# Side-chain swaps in a minibinder against a Methanothrix DGC domain protein

The surface covered by this binder lies on a DGC domain protein from Methanothrix. It takes in the target's N-terminal loop, the ends of two helices, and the adjoining loops and strands, offering a mixture of small nonpolar side chains, charged groups and exposed backbone. The binder is a helical miniprotein of 68 residues.

Target sequence: MAESCLCEARRAIFTCAGGSNVGQLANAAGRELTAQGYGRISCLAGITASIRGITASAQGADAIISIDGCSLECCRKSLEGCGFQPDVHVVITELGVKKSPDLSISEEELRSVVDAIKERMK

Starting binder sequence: NYLSEREMVRRVIEIIRYVLTKAALSGNFALGIRIVERIQEFVRRQGIRDRELIRWIRRMIRRLRRQQ

Co-folded model of the target and the binder:
Amino acid sequence: MAESCLCEARRAIFTCAGGSNVGQLANAAGRELTAQGYGRISCLAGITASIRGITASAQGADAIISIDGCSLECCRKSLEGCGFQPDVHVVITELGVKKSPDLSISEEELRSVVDAIKERMK
Amino acid sequence: NYLSEREMVRRVIEIIRYVLTKAALSGNFALGIRIVERIQEFVRRQGIRDRELIRWIRRMIRRLRRQQ
């Protein structure tokens, strides 16, 4: 796809809020993608609470990205339960990152998650 | 001057984004669907062959229907 009418795609990014390293990675990846201008991180709690501005922003997005830390897939399930099918979905533990209660994350892990999201969006 | 196909595609995307947002803010998803379907027919009648646009419009109609 050399050129697309959606070259300025507006991507809404939702992440799980988990209290583990992979939950922190999910949020960090969403923030990094936002800083790069690739998308805009938004509030998953706003989706489940039906906050009008947040749901309207998600509805108007060209694509929805869901980032879950682990196989519970709380982010994906929350979006789907409110009628939002993610266009891209990543589970960080499926990328080989081991879940830990230690909240620290590495730049290498972050880069790998960001790259996986961009690859799946292709 | 008439719009080029590329410019027409860009305007279609902008209009659909607006309709999606207004449907969500108003809660009138049925009207939103009808409007996007009319735009889909306009795209077809203009002979626009941008396959990504055509697929995207279908996804947006599906998204609106999930909200009903």

At the outset, the binder's first helix runs from target Glu3 and Cys5 across to Ala56 and Gln59, while its third helix reaches target Asp62, Asp87 and the loop around Gly83. All structures and changes in binding described here come from computation, and none has been checked by experiment. Each candidate makes one or more swaps in the working design, the best binder so far.

## Tyrosine in place of both Phe29 and Trp56

With tyrosines at positions 29 and 56, the binder is predicted to outperform the starting design by a wide margin. Binder Trp56 rests against target Leu6 and Asp62 and hydrogen-bonds to the Asp62 backbone. Tyr56 keeps that packing but bonds to the aspartate's side chain. Position 29 only grazes target Gln59 in either form, while binder Gln67 gains contact with that residue.

A phenolic hydroxyl is a good partner for a carboxylate, which may explain the gain, although the swaps are not tested separately. This candidate becomes the working design.

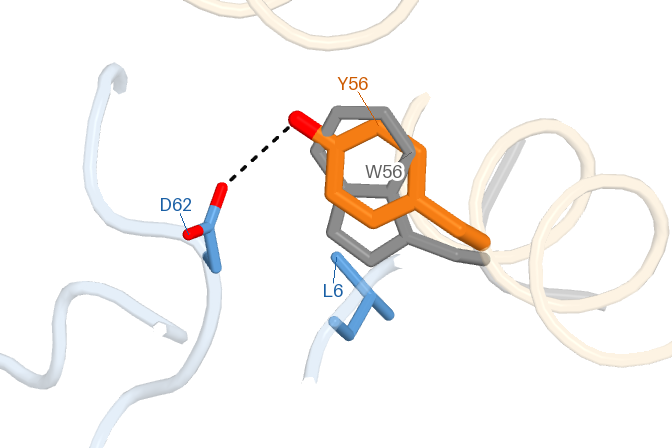
Tyrosine in place of Trp56 beside target Leu6 and Asp62, with the old side chain gray, the new one orange and target residues blue. Dashes in these pictures mark polar contacts in a single prediction; some don't hold up in repeat predictions, and the text doesn't count them.

## Aspartate in place of Leu25, arginine in place of Glu52, isoleucine in place of Arg63

What these swaps do is sharply reduce predicted binding, leaving no reliable bound arrangement. In the working design, Leu25 lies against target Arg52 and Ala56, and Glu52 against target Ser4. Binder Arg63 hydrogen-bonds to the backbone of target Ala58, Gln59 and Ala61 and forms a salt bridge with Asp87. Isoleucine cannot supply those polar interactions, though any of the swaps could contribute. The candidate is dropped.

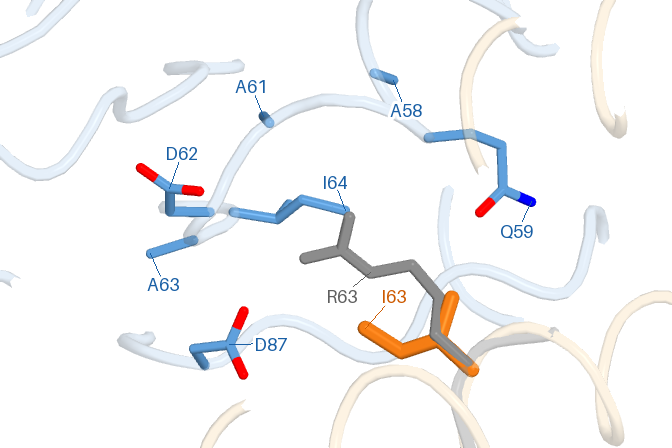
Isoleucine in place of Arg63, overlaid on the earlier pose near target Ala58, Gln59, Ala61 and Asp87.

## Leucine in place of Ile13

Per the model, leucine in place of Ile13 lowers affinity for the target. Both isomers sit against target Cys5 and Leu6, but elsewhere binder Arg63 loses its salt bridge to target Asp87. Moving the side chain's branch point may subtly alter how the binder sits. Ile13 stays.

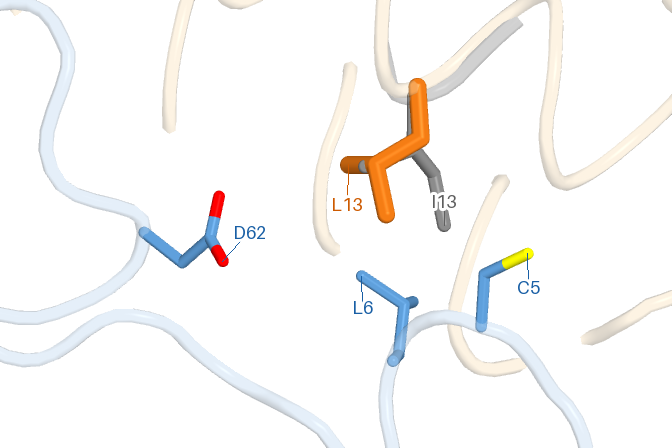
Leucine in place of Ile13, with target Cys5, Leu6 and Asp62.

## Aspartate in place of Arg66

In the Asp66 variant, the computed association with the target is weaker than in the working design. Arginine leans on target Gln85, whereas aspartate meets Gly83. A negative charge may be unwelcome in a region that includes target Asp87, although no direct repulsion is evident. The swap is not kept.

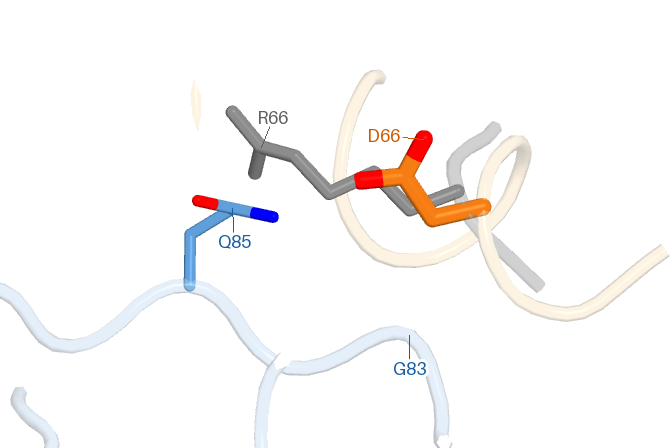
Aspartate in place of Arg66, with target Gly83 and Gln85.

## Arginine in place of Ala24, aspartate in place of Glu52

Introduced into this binder, the pair is a major setback for predicted binding. Binder Ala24 fits against target Ala56 and Gln59, where arginine may be too bulky, and shortening Glu52 could disturb its contact with target Ser4. The candidate yields no trustworthy complex in which to check either idea, and it is set aside.

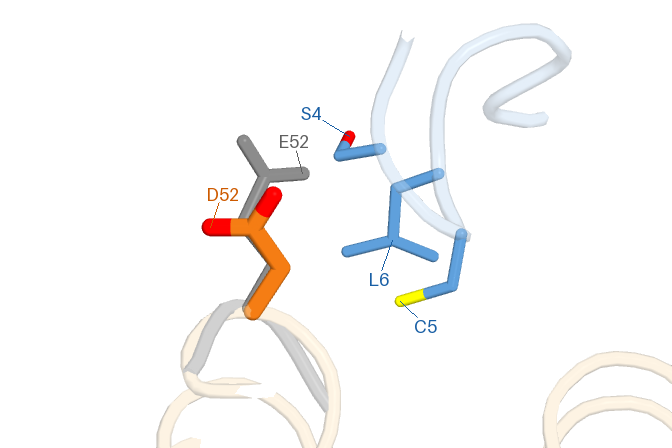
Aspartate in place of Glu52, overlaid on the earlier pose near target Ser4, Cys5 and Leu6.

## Proline in place of both Leu20 and Arg63, lysine in place of Leu53

With these swaps, the binder is expected to fall far short of the working design, and its placement becomes uncertain. Beforehand, Leu20 contacts target Gln59 and Leu53 just brushes target Cys5. Proline lacks the amide hydrogen that a helix needs, so the first and third helices may both distort, besides losing the bonds made by Arg63. None of the swaps is retained.

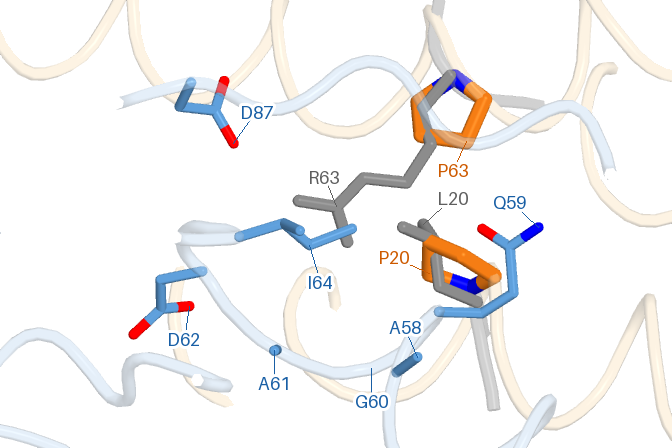
Proline in place of Arg63 and Leu20, overlaid on the earlier pose near target Ala58 through Asp62 and Asp87.

## Lysine in place of Arg63

What lysine does here is greatly reduce modelled binding, with no dependable fit remaining. This swap isolates position 63 and preserves its charge. Arginine's flat guanidinium group donates hydrogen bonds in several directions, reaching both the target backbone around Gln59 and target Asp87. Lysine's amine probably cannot span that network, so charge alone appears insufficient. Arg63 stays.

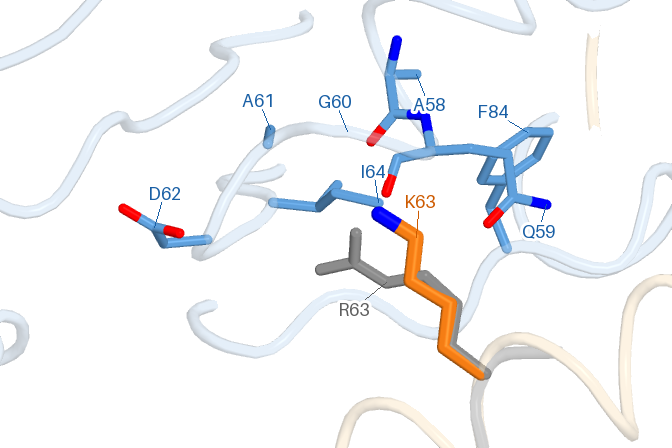
Lysine in place of Arg63, overlaid on the earlier pose near target Ala58 through Asp62, Ile64 and Phe84.

## Asparagine in place of Arg66, methionine in place of Gln67

Per the model, these swaps probably leave affinity about where it was. Binder position 66 shifts from target Gln85 to Gly83. Binder Gln67 hydrogen-bonds to the backbone of target Cys82 and Gly83, and methionine trades those bonds for packing against Gly83 and Phe84. Binder Arg63 also loses its salt bridge. New nonpolar contact may offset the polar losses, and the working design is unchanged.

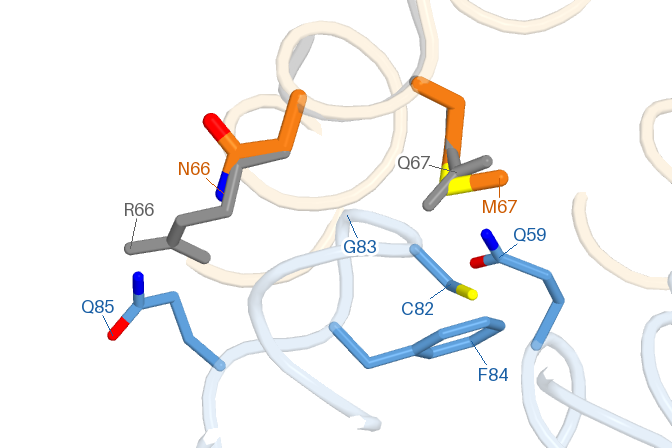
Methionine in place of Gln67 and asparagine in place of Arg66, with target Gln59 and Cys82 through Gln85.

## Lysine in place of Thr21, histidine in place of Arg66

In this variant, the predicted hold on the target is weaker than in the working design. Thr21 skims target Ala56 and Gly60, while Lys21 settles against Gly60. His66 keeps the contact with target Gln85 and adds Gly83. These fuller contacts do not explain the decline, and neither swap is kept.

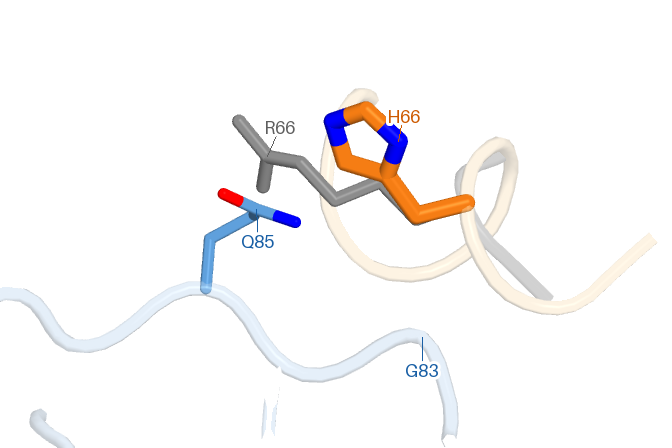
Histidine in place of Arg66, with target Gly83 and Gln85.

## Aspartate in place of Glu52, glycine in place of Arg59, lysine in place of Gln67

Introduced together, these swaps are a severe setback for computed binding, and no credible complex emerges. Binder Arg59 normally bonds to the backbone of target Asp62 and pairs with Asp87. Glycine removes that side chain and may loosen the helix. The backbone bonds made by Gln67 and the contact of Glu52 with target Ser4 are also at risk, so the cause is unresolved. The candidate is discarded.

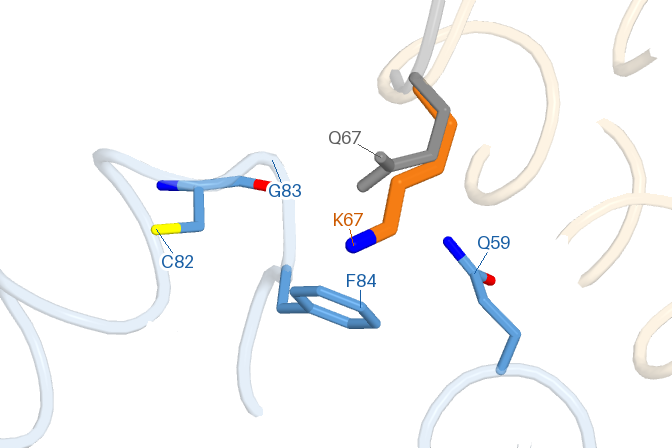
Lysine in place of Gln67, overlaid on the earlier pose near target Gln59, Cys82, Gly83 and Phe84.

## Phenylalanine in place of both Arg17 and Arg59, asparagine in place of Arg66

With these swaps, the binder is predicted to perform far below the working design and cannot be positioned reliably. Binder Arg17, although close to the like-charged target Arg10, forms a salt bridge with target Asp62, as Arg59 does with target Asp87. Phenylalanine can replace neither bridge, a plausible cause of the loss. The part played by Asn66 cannot be separated, and the working design stands.

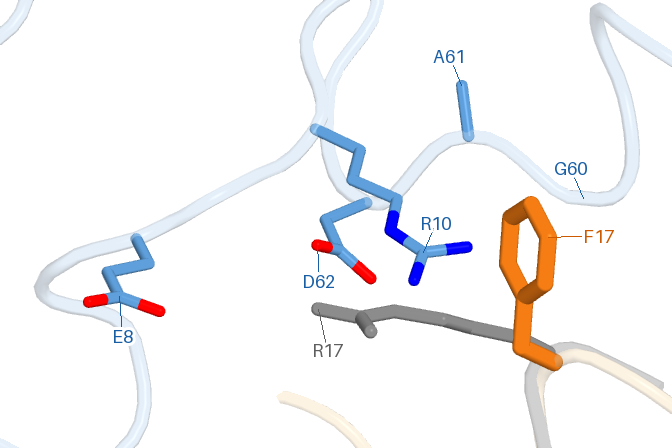
Phenylalanine in place of Arg17, overlaid on the earlier pose near target Glu8, Arg10 and Asp62.

## Glutamate in place of Asp50, tryptophan in place of Gln67

What this pair does is cut predicted binding steeply, leaving the bound geometry in doubt. Asp50, in a binder loop, touches target Cys5, while Gln67 bonds to the target backbone at Cys82 and Gly83. A bulky indole may fit poorly there, or the longer glutamate may disturb the loop contact. Both are dropped.

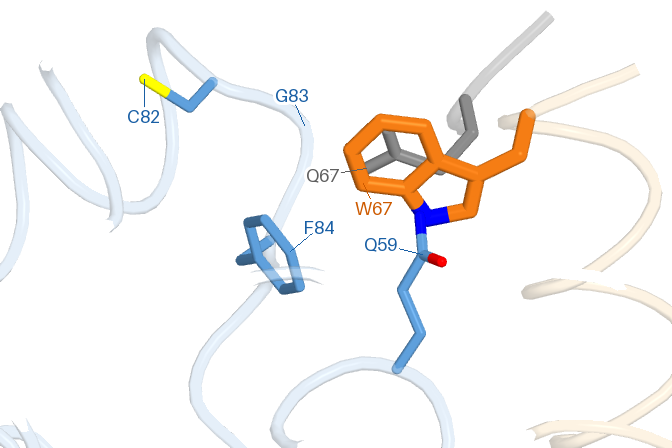
Tryptophan in place of Gln67, with target Gln59, Cys82, Gly83 and Phe84.

## Glutamine in place of Leu20

Per the model, glutamine in place of Leu20 boosts affinity. Both residues lie against target Gln59 from the first helix, and binder Gln67 now loses its contact with that residue. An amide may suit this polar neighbor better than a hydrocarbon does, but no new hydrogen bond appears to account for the gain. Gln20 joins the working design.

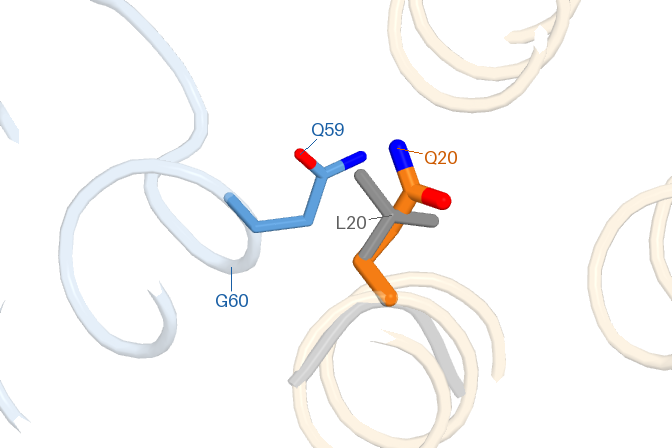
Glutamine in place of Leu20, with target Gln59 and Gly60.

## Asparagine in place of Arg6, tyrosine in place of Arg63

In this variant, modelled binding is much weaker than in the working design, with no convincing docked arrangement. Binder Arg6 has no persistent target contact at this stage, so suspicion falls on position 63. Tyrosine is unlikely to reproduce arginine's backbone bonds and cannot form its salt bridge. Neither swap is adopted.

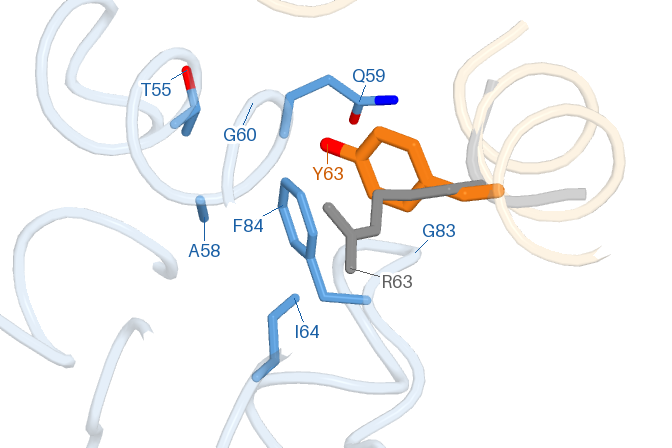
Tyrosine in place of Arg63, overlaid on the earlier pose near target Ala58, Gln59, Ile64 and Phe84.

## Tyrosine in place of Arg6, leucine in place of Gln20

Introduced into the working design, these swaps are a setback for predicted binding. Tyr6 makes only glancing contact with target Ala2 and Glu8, and Leu20 still meets target Gln59. Binder Gln67 shifts its packing from target Phe84 to Gln59 and Gly83. The result agrees with a preference for glutamine at position 20, though Tyr6 may contribute. Arg6 and Gln20 stay.

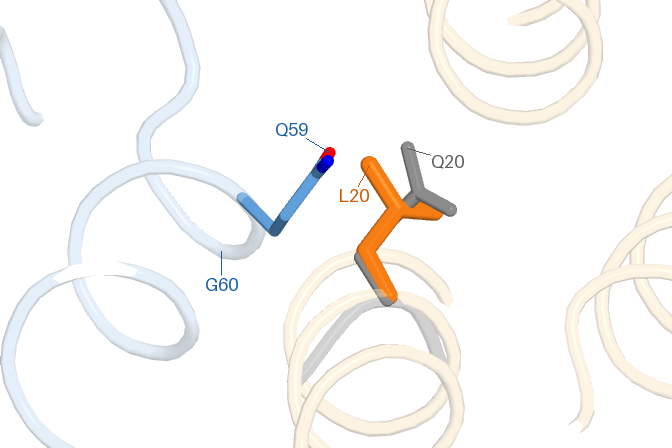
Leucine in place of Gln20, with target Gln59 and Gly60.

## Alanine in place of both binder Arg10 and Glu52, asparagine in place of Arg66

With these swaps, the binder is predicted to outperform the working design. Binder position 10 has no lasting target contact in either form. Glu52 by now only grazes target Met1, and Ala52 lightly touches target Glu3, Ser4 and Cys5. Asn66 keeps contact with target Gly83 but leaves Gln85, while binder Arg63 gains packing against target Phe84.

Alanine favors helices, and removing a negative charge near target Glu3 might help, but no single swap can take the credit. All three are carried forward.

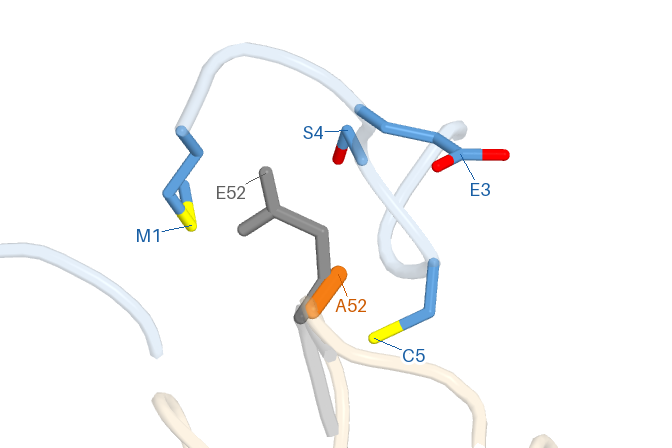
Alanine in place of Glu52, with target Met1, Glu3, Ser4 and Cys5.

## Isoleucine in place of Val12, glutamine in place of Lys22, asparagine in place of Leu64

What these swaps do, essentially, is leave computed binding as it was. Binder positions 12 and 22 do not consistently engage the target before or after. Leu64 scarcely reaches target Gln59, whereas Asn64 hydrogen-bonds to it and binder Tyr29 now rests against it. The new bond may merely repay the cost of displacing water from the amides. The swaps are not kept.

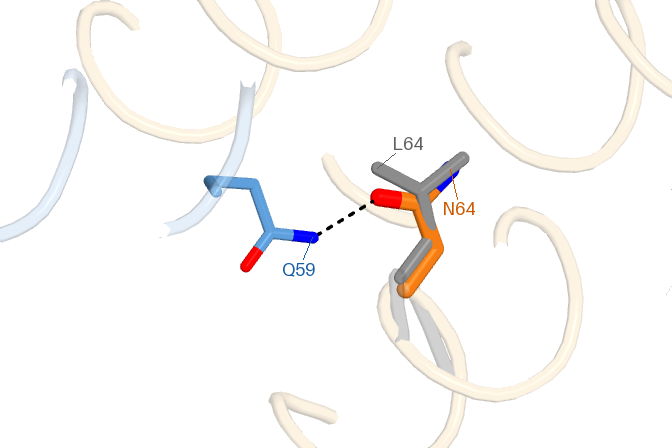
Asparagine in place of Leu64, with target Gln59.

## The resulting design

The best design overall has alanine in place of binder Arg10 and Glu52, glutamine in place of Leu20, tyrosine in place of Phe29 and Trp56, and asparagine in place of Arg66. It is predicted to bind far better than the starting design, and its interface is modelled with confidence.

Final binder sequence: NYLSEREMVARVIEIIRYVQTKAALSGNYALGIRIVERIQEFVRRQGIRDRALIRYIRRMIRRLRNQQ

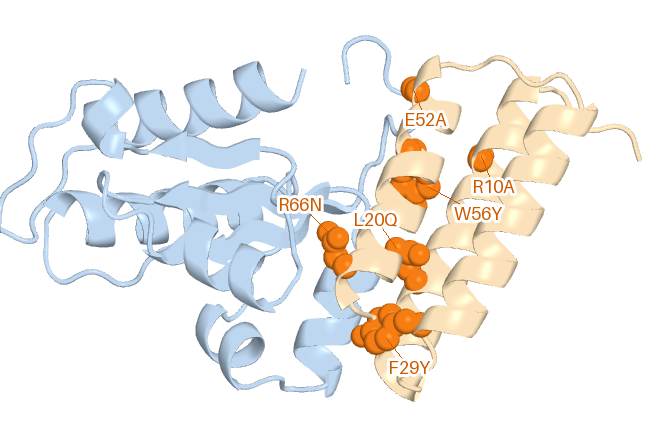
The whole final complex, with the target pale blue, the binder pale orange and side chains that differ from the start as orange spheres.

## What this target wants from a binder

The predictions most clearly favor arginine at binder position 63, where it links the target backbone around Gln59 to Asp87. Every candidate lacking it fares far worse, even with lysine as the only change. They also favor polar partners for the target's aspartates and exposed backbone: Tyr56 and Arg17 for target Asp62, Arg59 for target Asp87, and Gln67 for target Cys82 and Gly83. That evidence comes from combined swaps, one of which tolerates methionine at position 67.

Along the first helix, single swaps favor isoleucine over leucine at position 13, against target Cys5 and Leu6, and glutamine over leucine at position 20, against target Gln59. Small Ala24 and nonpolar Leu25 cover target Ala56. In the third helix, neutral Ala52 and Asn66 belong to a favored combination.

The predictions argue against aspartate at position 66 and, less directly, against proline or glycine within the contacting helices, bulky residues at positions 24 and 67, and hydrophobic replacements for the arginines that form salt bridges.